Side-chain substitutions in a minibinder against 5-hydroxyisourate hydrolase

The starting design was a helical minibinder of 64 residues, modelled against a bacterial 5-hydroxyisourate hydrolase. Nothing was measured in the laboratory: both the structures and the effects on binding were computed.

Target sequence: MSGKLSTHVLDTVHGCPARNMQIDLWAIADDGRKNLLKTLYTNQDGRTDELLLNETEIKAGIYEICFYVSDYFANCGAVLPEPNFLTTVPVRFGIANGSDRYHVPLLVSPWAYSTYRGS

Starting design: MNEYEKIYEELKEEYFGGDVDSDTAEPLKKLKEIVILYFEKPGESDKKFRKIVKKLFKHFKEML

Predicted complex (target, then binder):
Amino acid sequence: MSGKLSTHVLDTVHGCPARNMQIDLWAIADDGRKNLLKTLYTNQDGRTDELLLNETEIKAGIYEICFYVSDYFANCGAVLPEPNFLTTVPVRFGIANGSDRYHVPLLVSPWAYSTYRGS
Amino acid sequence: MNEYEKIYEELKEEYFGGDVDSDTAEPLKKLKEIVILYFEKPGESDKKFRKIVKKLFKHFKEML
């Protein structure tokens, strides 16, 4: 199997995949500069229809996925303090081998999140 | 164990059984913490909590 980068977002307040959440994927250069690679939105399953990085794009490096959490919950009708406790959730991570699969899911509520390297 | 923790653990046993590998157990522990934190706020109920946790477990099985 060729390498890839994927995500999956679960809304722990409503008990459902987080649909229509904006996700930005950044590459982080050695000097700390961030270069925007893609902007995607989660689909009805809380995944993205296009991989964050497909087999031809993935390479070793430092990346950051930025999840637009507060906009998502606002669109769900949540009434939360301004500014929200969680605004965007940046997850910075490394890809050591572009031939490996990387899955970076997000469990999220307005007050907490968790991420991990999935399968 | 408070009431939400009891409910969560009962449903976890129902949906995943007693033997959960470590790659599943740690994310399930994190999910518990996030969900219970939310439901400890005023205006929430055991019935709503049960409903949400069941939905989460259905999707969580497919997420892993």

The binder laid its second and third helices across the target's strands and adjoining loops. From helix 2, L31 and I34 met target T12 and L107, while Y38 met target V13 and W111. Helix 3 ran from I52, beside target H14, to M63, among target H8, L10 and P105 to L107. Below, residues belong to the binder unless assigned to the target, and the parent sequence is the best design up to that point.

Design 1. L37V, L56H and F60I were combined. L37 had grazed target W111 and A112, L56 had rested on target L10, T12 and G15, and F60 on target L107. The design was expected to be a much weaker binder, and no reliable complex emerged. A polar ring amid nonpolar contacts may have hurt, but so may the two smaller side chains.

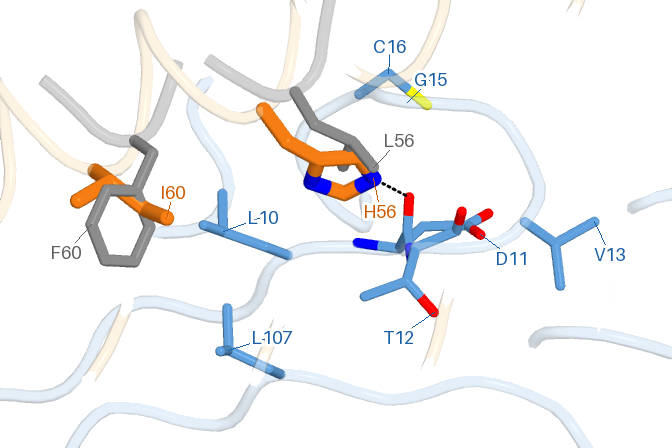
L56H and F60I near target L10, T12, G15 and L107, with old side chains in gray, new ones in orange and target residues in blue. Here and below, any dashes link polar atoms that lie close in one sampled model; the text counts only contacts that most of the models share.

Design 2. I52F, L56F and F60Y placed new aromatic side chains along helix 3, where I52 had touched target H14, L56 the patch around target T12, and F60 target L107. These substitutions were predicted to diminish binding sharply. The binder's position became uncertain, so crowding was only a possible explanation.

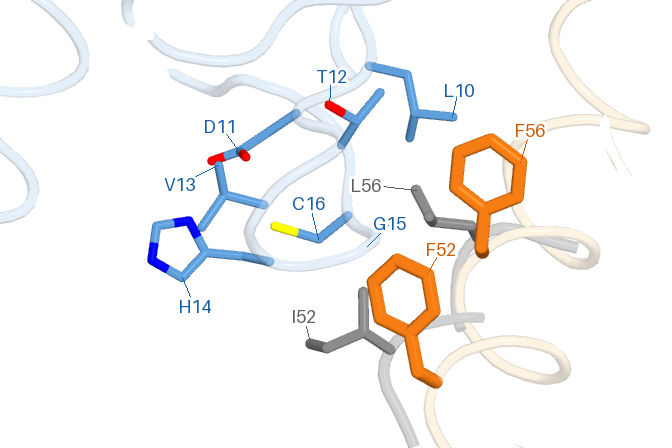
L56F and I52F beside target residues L10 through C16.

Design 3. F60L alone replaced the ring that lay against target L107. It was predicted to diminish binding. Leucine only brushed target L107 and Y116, suggesting that it was too small to fill the space.

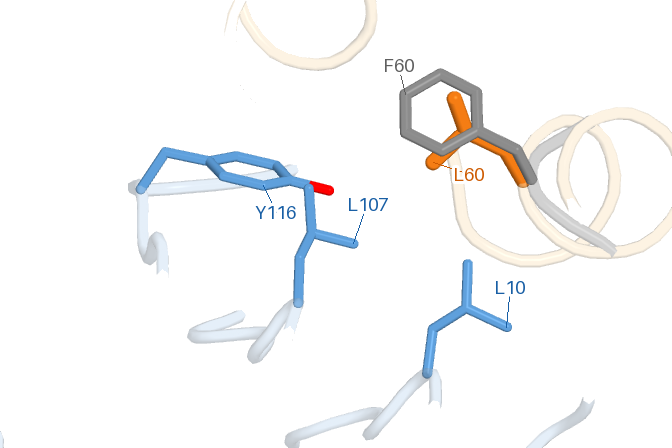
F60L with target L10, L107 and Y116.

Design 4. K41L, I52Q and L56T altered contacts with target W111, H14 and the L10, T12 and G15 patch, respectively. A far weaker binder was expected. No dependable arrangement of the two chains was found, though the loss of two nonpolar side chains from helix 3 may have contributed.

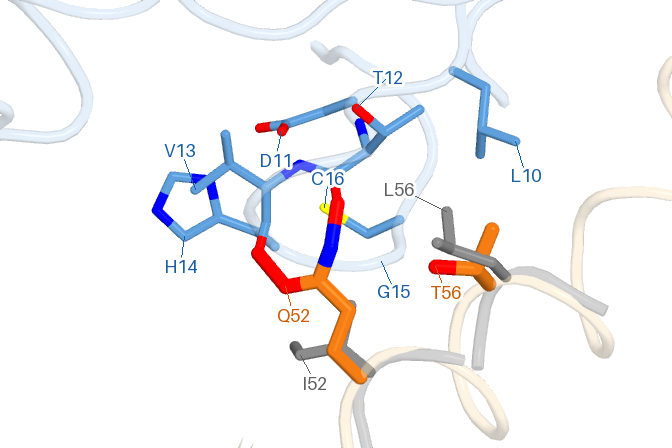
I52Q and L56T alongside target residues L10 through C16.

Design 5. L56T was made by itself, shortening the side chain that covered target L10, T12 and G15. This design was expected to be a weaker binder than the parent sequence. Threonine scarcely reached those residues, and the lost packing probably mattered in this setting.

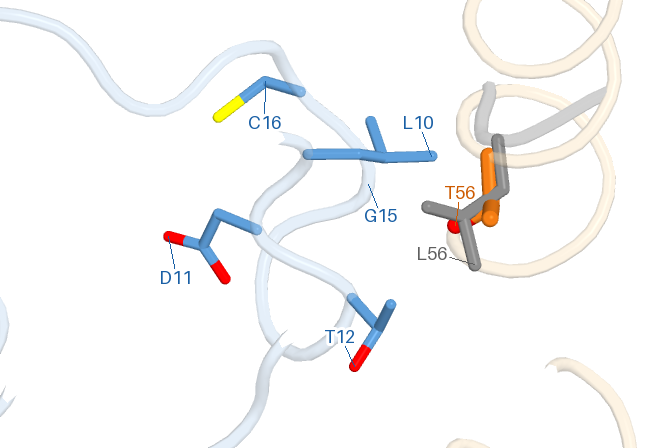
L56T near target L10, T12 and G15.

Design 6. L37H and K41R accompanied F60L. L37 had skimmed target W111 and A112, K41 had leaned on target W111, and F60 on target L107. Predicted binding was essentially unchanged. H37 and R41 both lay against target W111, while L60 only grazed target Y116. Since F60L alone had been unfavorable, better coverage of the tryptophan may have offset it.

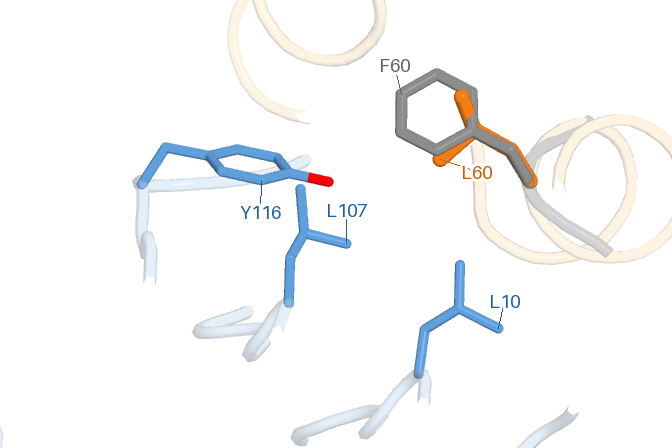
F60L beside target L10, L107 and Y116.

Design 7. D46S removed a negative charge from a helix 3 position with no lasting target contact. The substitution was predicted to boost binding, and this design became the parent sequence. Serine made no lasting contact either, so any effect was presumably indirect, perhaps through overall charge or helix stability.

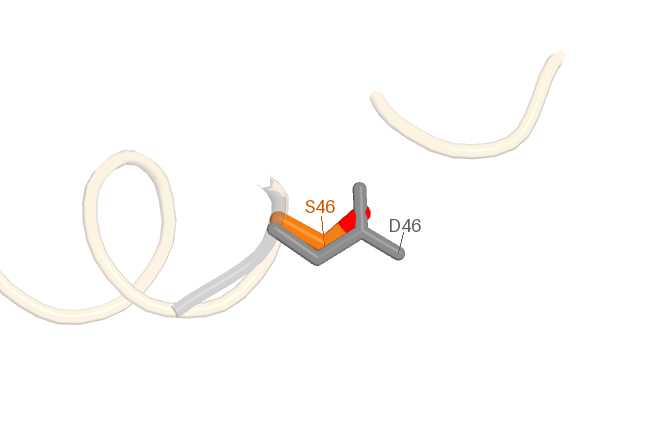
D46S, with no target residue close enough to be drawn.

Design 8. K55R exchanged a lysine that hydrogen-bonded to the backbone of target H14 and rested on target G15. Binding was expected to stay about the same, and the parent sequence was retained. Arginine kept both contacts and added a bond to the target G15 backbone, but either long, positive side chain apparently served.

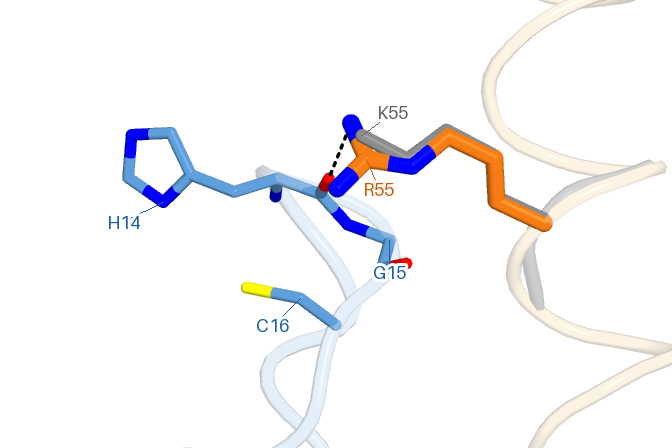
K55R next to target H14, G15 and C16.

Design 9. D19N and S22E, at positions without persistent target contacts, were joined to F60L, at the contact with target L107. Together they were predicted to diminish binding greatly. N19 and E22 remained unengaged, and L60 made only glancing contacts. Y38, K41 and M63 lost their hold on target P110, W111 and L106, respectively, suggesting a broader loosening that could not be assigned to one substitution.

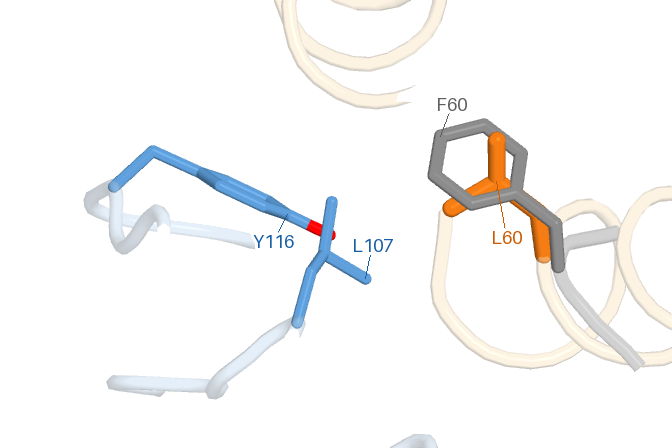
F60L with target L107 and Y116.

Design 10. I34M, V35Q and L56T were introduced together. I34 had touched target T12, L107 and A112 to S114, V35 had just reached target T12, and L56 had covered target L10, T12 and G15. The design was expected to be a stronger binder, and all three substitutions entered the parent sequence.

M34 gave up target S114 but reached target V108, and Q35 hydrogen-bonded to the target T12 backbone. F39 and L64 gained contacts with target V13 and Y116, although L31 lost target L107 and contacts with target P110 and W111 thinned. T56 again touched little. Given design 5, the flexible methionine and the new hydrogen bond were the likelier sources of improvement, but neither was tested alone.

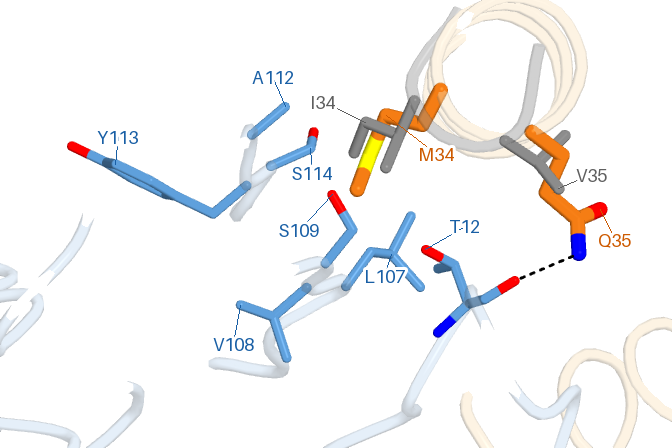
I34M and V35Q among target T12, L107, V108, A112 and Y113.

Design 11. E13K reversed a charge on helix 1, where glutamate had made no steady target contact. No appreciable change in binding was predicted, and it was not adopted. Lysine also stayed unengaged, so making the binder more positive did not appear sufficient in itself.

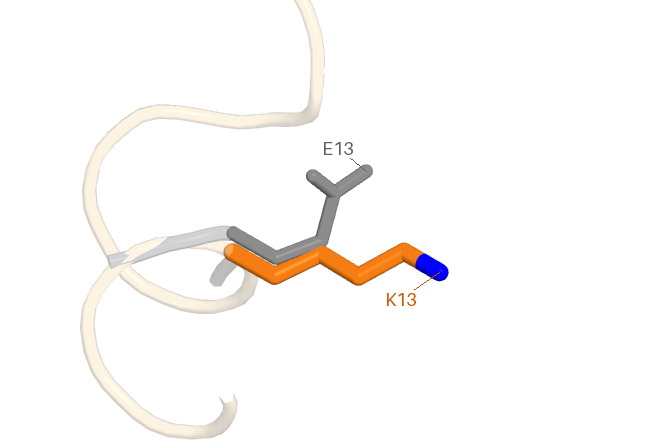
E13K, with no target residue near enough to show.

Design 12. P27I replaced the helix 2 proline that sat against target Y116. A weaker binder was expected. Isoleucine kept that contact and L31 regained target L107, but F60 lost target L10, L64 lost target Y116, and M63 lost a backbone hydrogen bond to target H103. Proline's compact ring may have let the end of helix 3 settle alongside it.

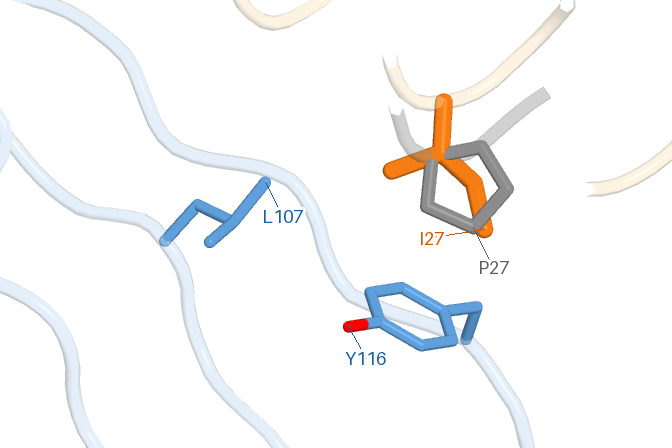
P27I beside target L107 and Y116.

Design 13. K30N, K55R and F60L changed residues touching target S114, target H14 and G15, and target L10 and L107, respectively. The combination was predicted to diminish binding severely. N30 added a hydrogen bond to target S114 and R55 preserved the lysine's contacts, but L60 lost target L107. The backbone bonds from M63 and L64 to target H103 and S119 also vanished. Earlier designs made F60L a likely contributor, without clearing K30N.

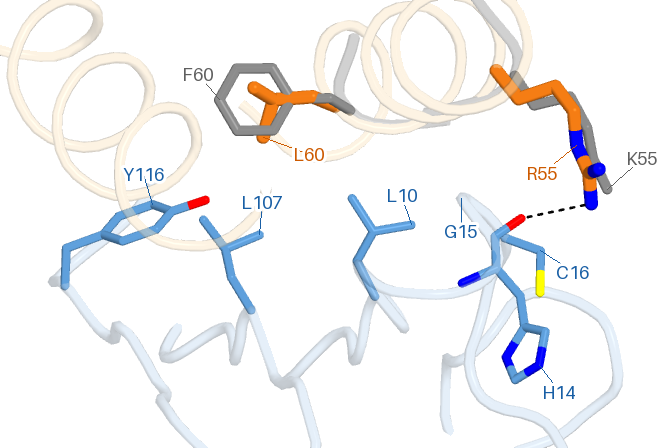
K55R and F60L with target L10, H14, G15 and L107.

Design 14. D23E lengthened an acidic helix 2 residue that had no regular target partner. Expected binding remained level with the parent sequence, which was kept. Glutamate just reached target S119, probably too lightly to matter.

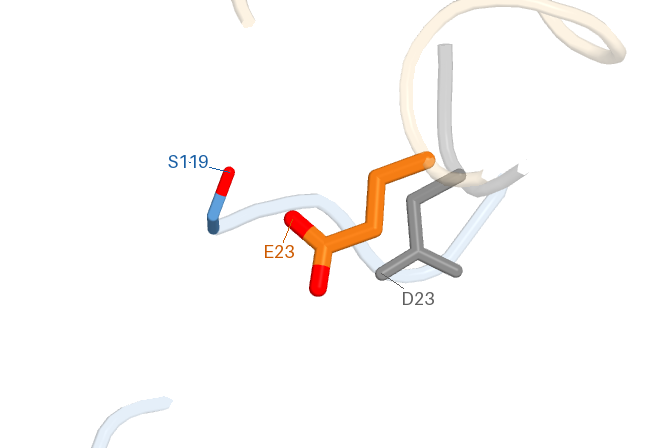
D23E near target S119.

Design 15. P27V, Y38F and I52V altered the contacts with target Y116, target V13 and W111, and target H14, respectively. The design was expected to be a far weaker binder. V27 and F38 kept their partners, but V52 only skimmed the target loop, and F39 left target V13. As in design 12, F60 lost target L10 and M63 its bond to target H103, hinting that replacing proline was part of the cost.

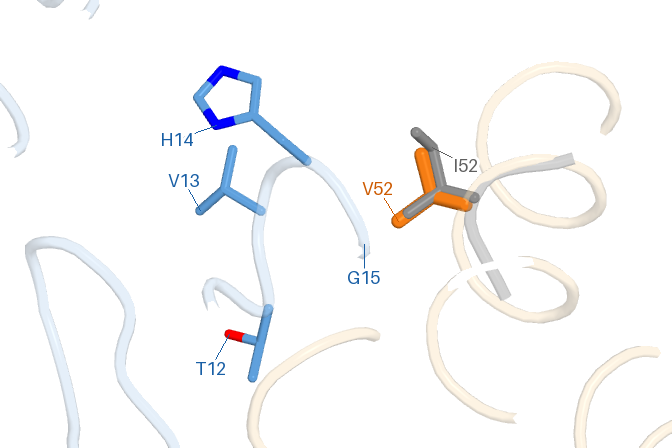
I52V beside target T12, V13, H14 and G15.

Design 16. K30R, Y38N and M63H were combined. K30 had touched target S114 and Y38 target V13 and W111, while M63 had nestled among target H8, L10 and P105 to L107. These substitutions were predicted to diminish binding strongly. R30 hydrogen-bonded to target S114 and T115, and N38 to target T12, but H63 lay against target D45 instead of the methionine's pocket, and F60 left target L107. The added polar bonds apparently could not replace the nonpolar packing.

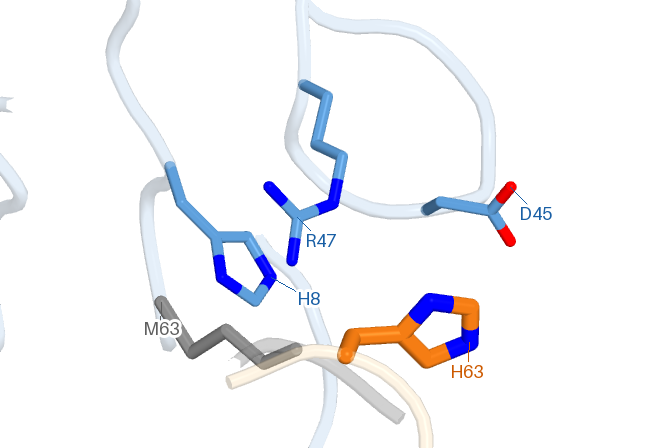
M63H with target H8, D45 and R47, the old binder overlaid on the new pose.

Design 17. L31A trimmed the leucine resting on target T12 to a methyl side chain. This single substitution was expected to give a much weaker binder. Alanine only grazed target L10 and L107. Contacts rearranged widely: D23 and E26 reached target S119 and Y116, while F39, F60 and E62 lost target V13, L107 and R47. Leucine's bulk probably helped keep both helices seated.

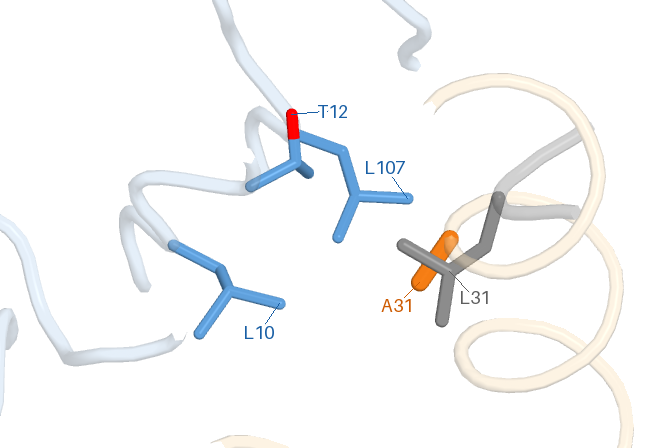
L31A with target L10, T12 and L107.

Design 18. K30Q, M34I and H59Y changed the lysine on target S114, the methionine reaching target V108 and its neighbors, and the histidine on target P17. They were predicted to diminish binding. Q30 hydrogen-bonded to target S114, Y59 added target C16, and I34 traded target V108 for S114. The result was consistent with a preference for methionine at 34, though the otherwise richer contacts did not explain it.

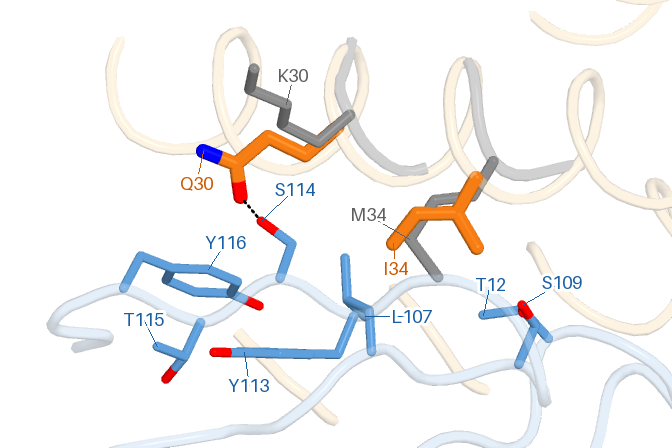
M34I and K30Q near target T12, L107, Y113 and S114.

Design 19. K30L, I52Y and L64Y replaced residues resting on target S114, H14 and Y116, respectively. L64 had also formed a backbone hydrogen bond with target S119. A much weaker binder was expected, and no trustworthy complex was obtained. The two tyrosines may have been too bulky, but the cause remained unresolved.

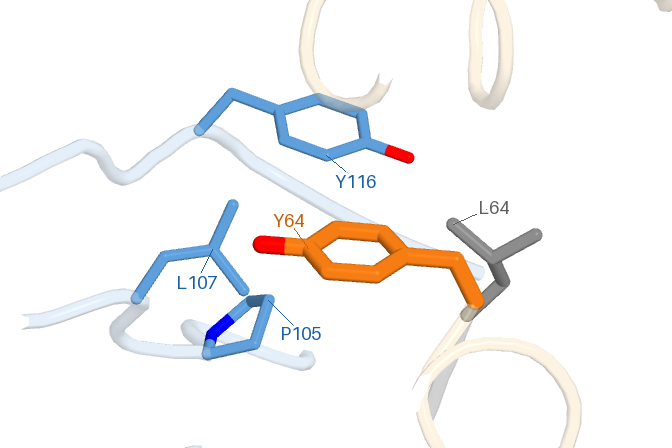
L64Y near target P105, L107 and Y116.

The best overall was design 10, carrying I34M, V35Q, D46S and L56T. Its interface was modelled with confidence, and it was expected to be a far stronger binder than the starting design.

Final design: MNEYEKIYEELKEEYFGGDVDSDTAEPLKKLKEMQILYFEKPGESSKKFRKIVKKTFKHFKEML

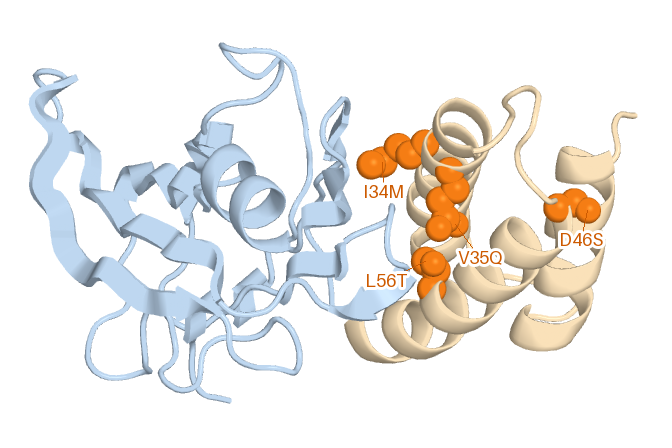
The final complex, with the target in pale blue, the binder in pale orange and side chains that differ from the start as orange spheres.

The predictions favored substantial nonpolar side chains over target L10, T12 and L107: leucine at 31, phenylalanine at 60 and, on evidence from combined substitutions, methionine at 34 and 63. Around this center, the best design had proline at 27 and leucine at 64 against target Y116, aromatic residues at 38 and 39 by target V13, and isoleucine at 52 on target H14. Exposed target backbone suited hydrogen-bond donors, with glutamine at 35 and either lysine or arginine at 55. Away from the interface, serine was preferred to aspartate at 46.

The predictions argued against shrinking 31 or 60 and against replacing P27 with a branched side chain. Threonine at 56 was favorable only in the company of M34 and Q35. Combinations that put larger rings at 52, 56 or 64 fared poorly, as did those that gained hydrogen bonds while giving up central packing.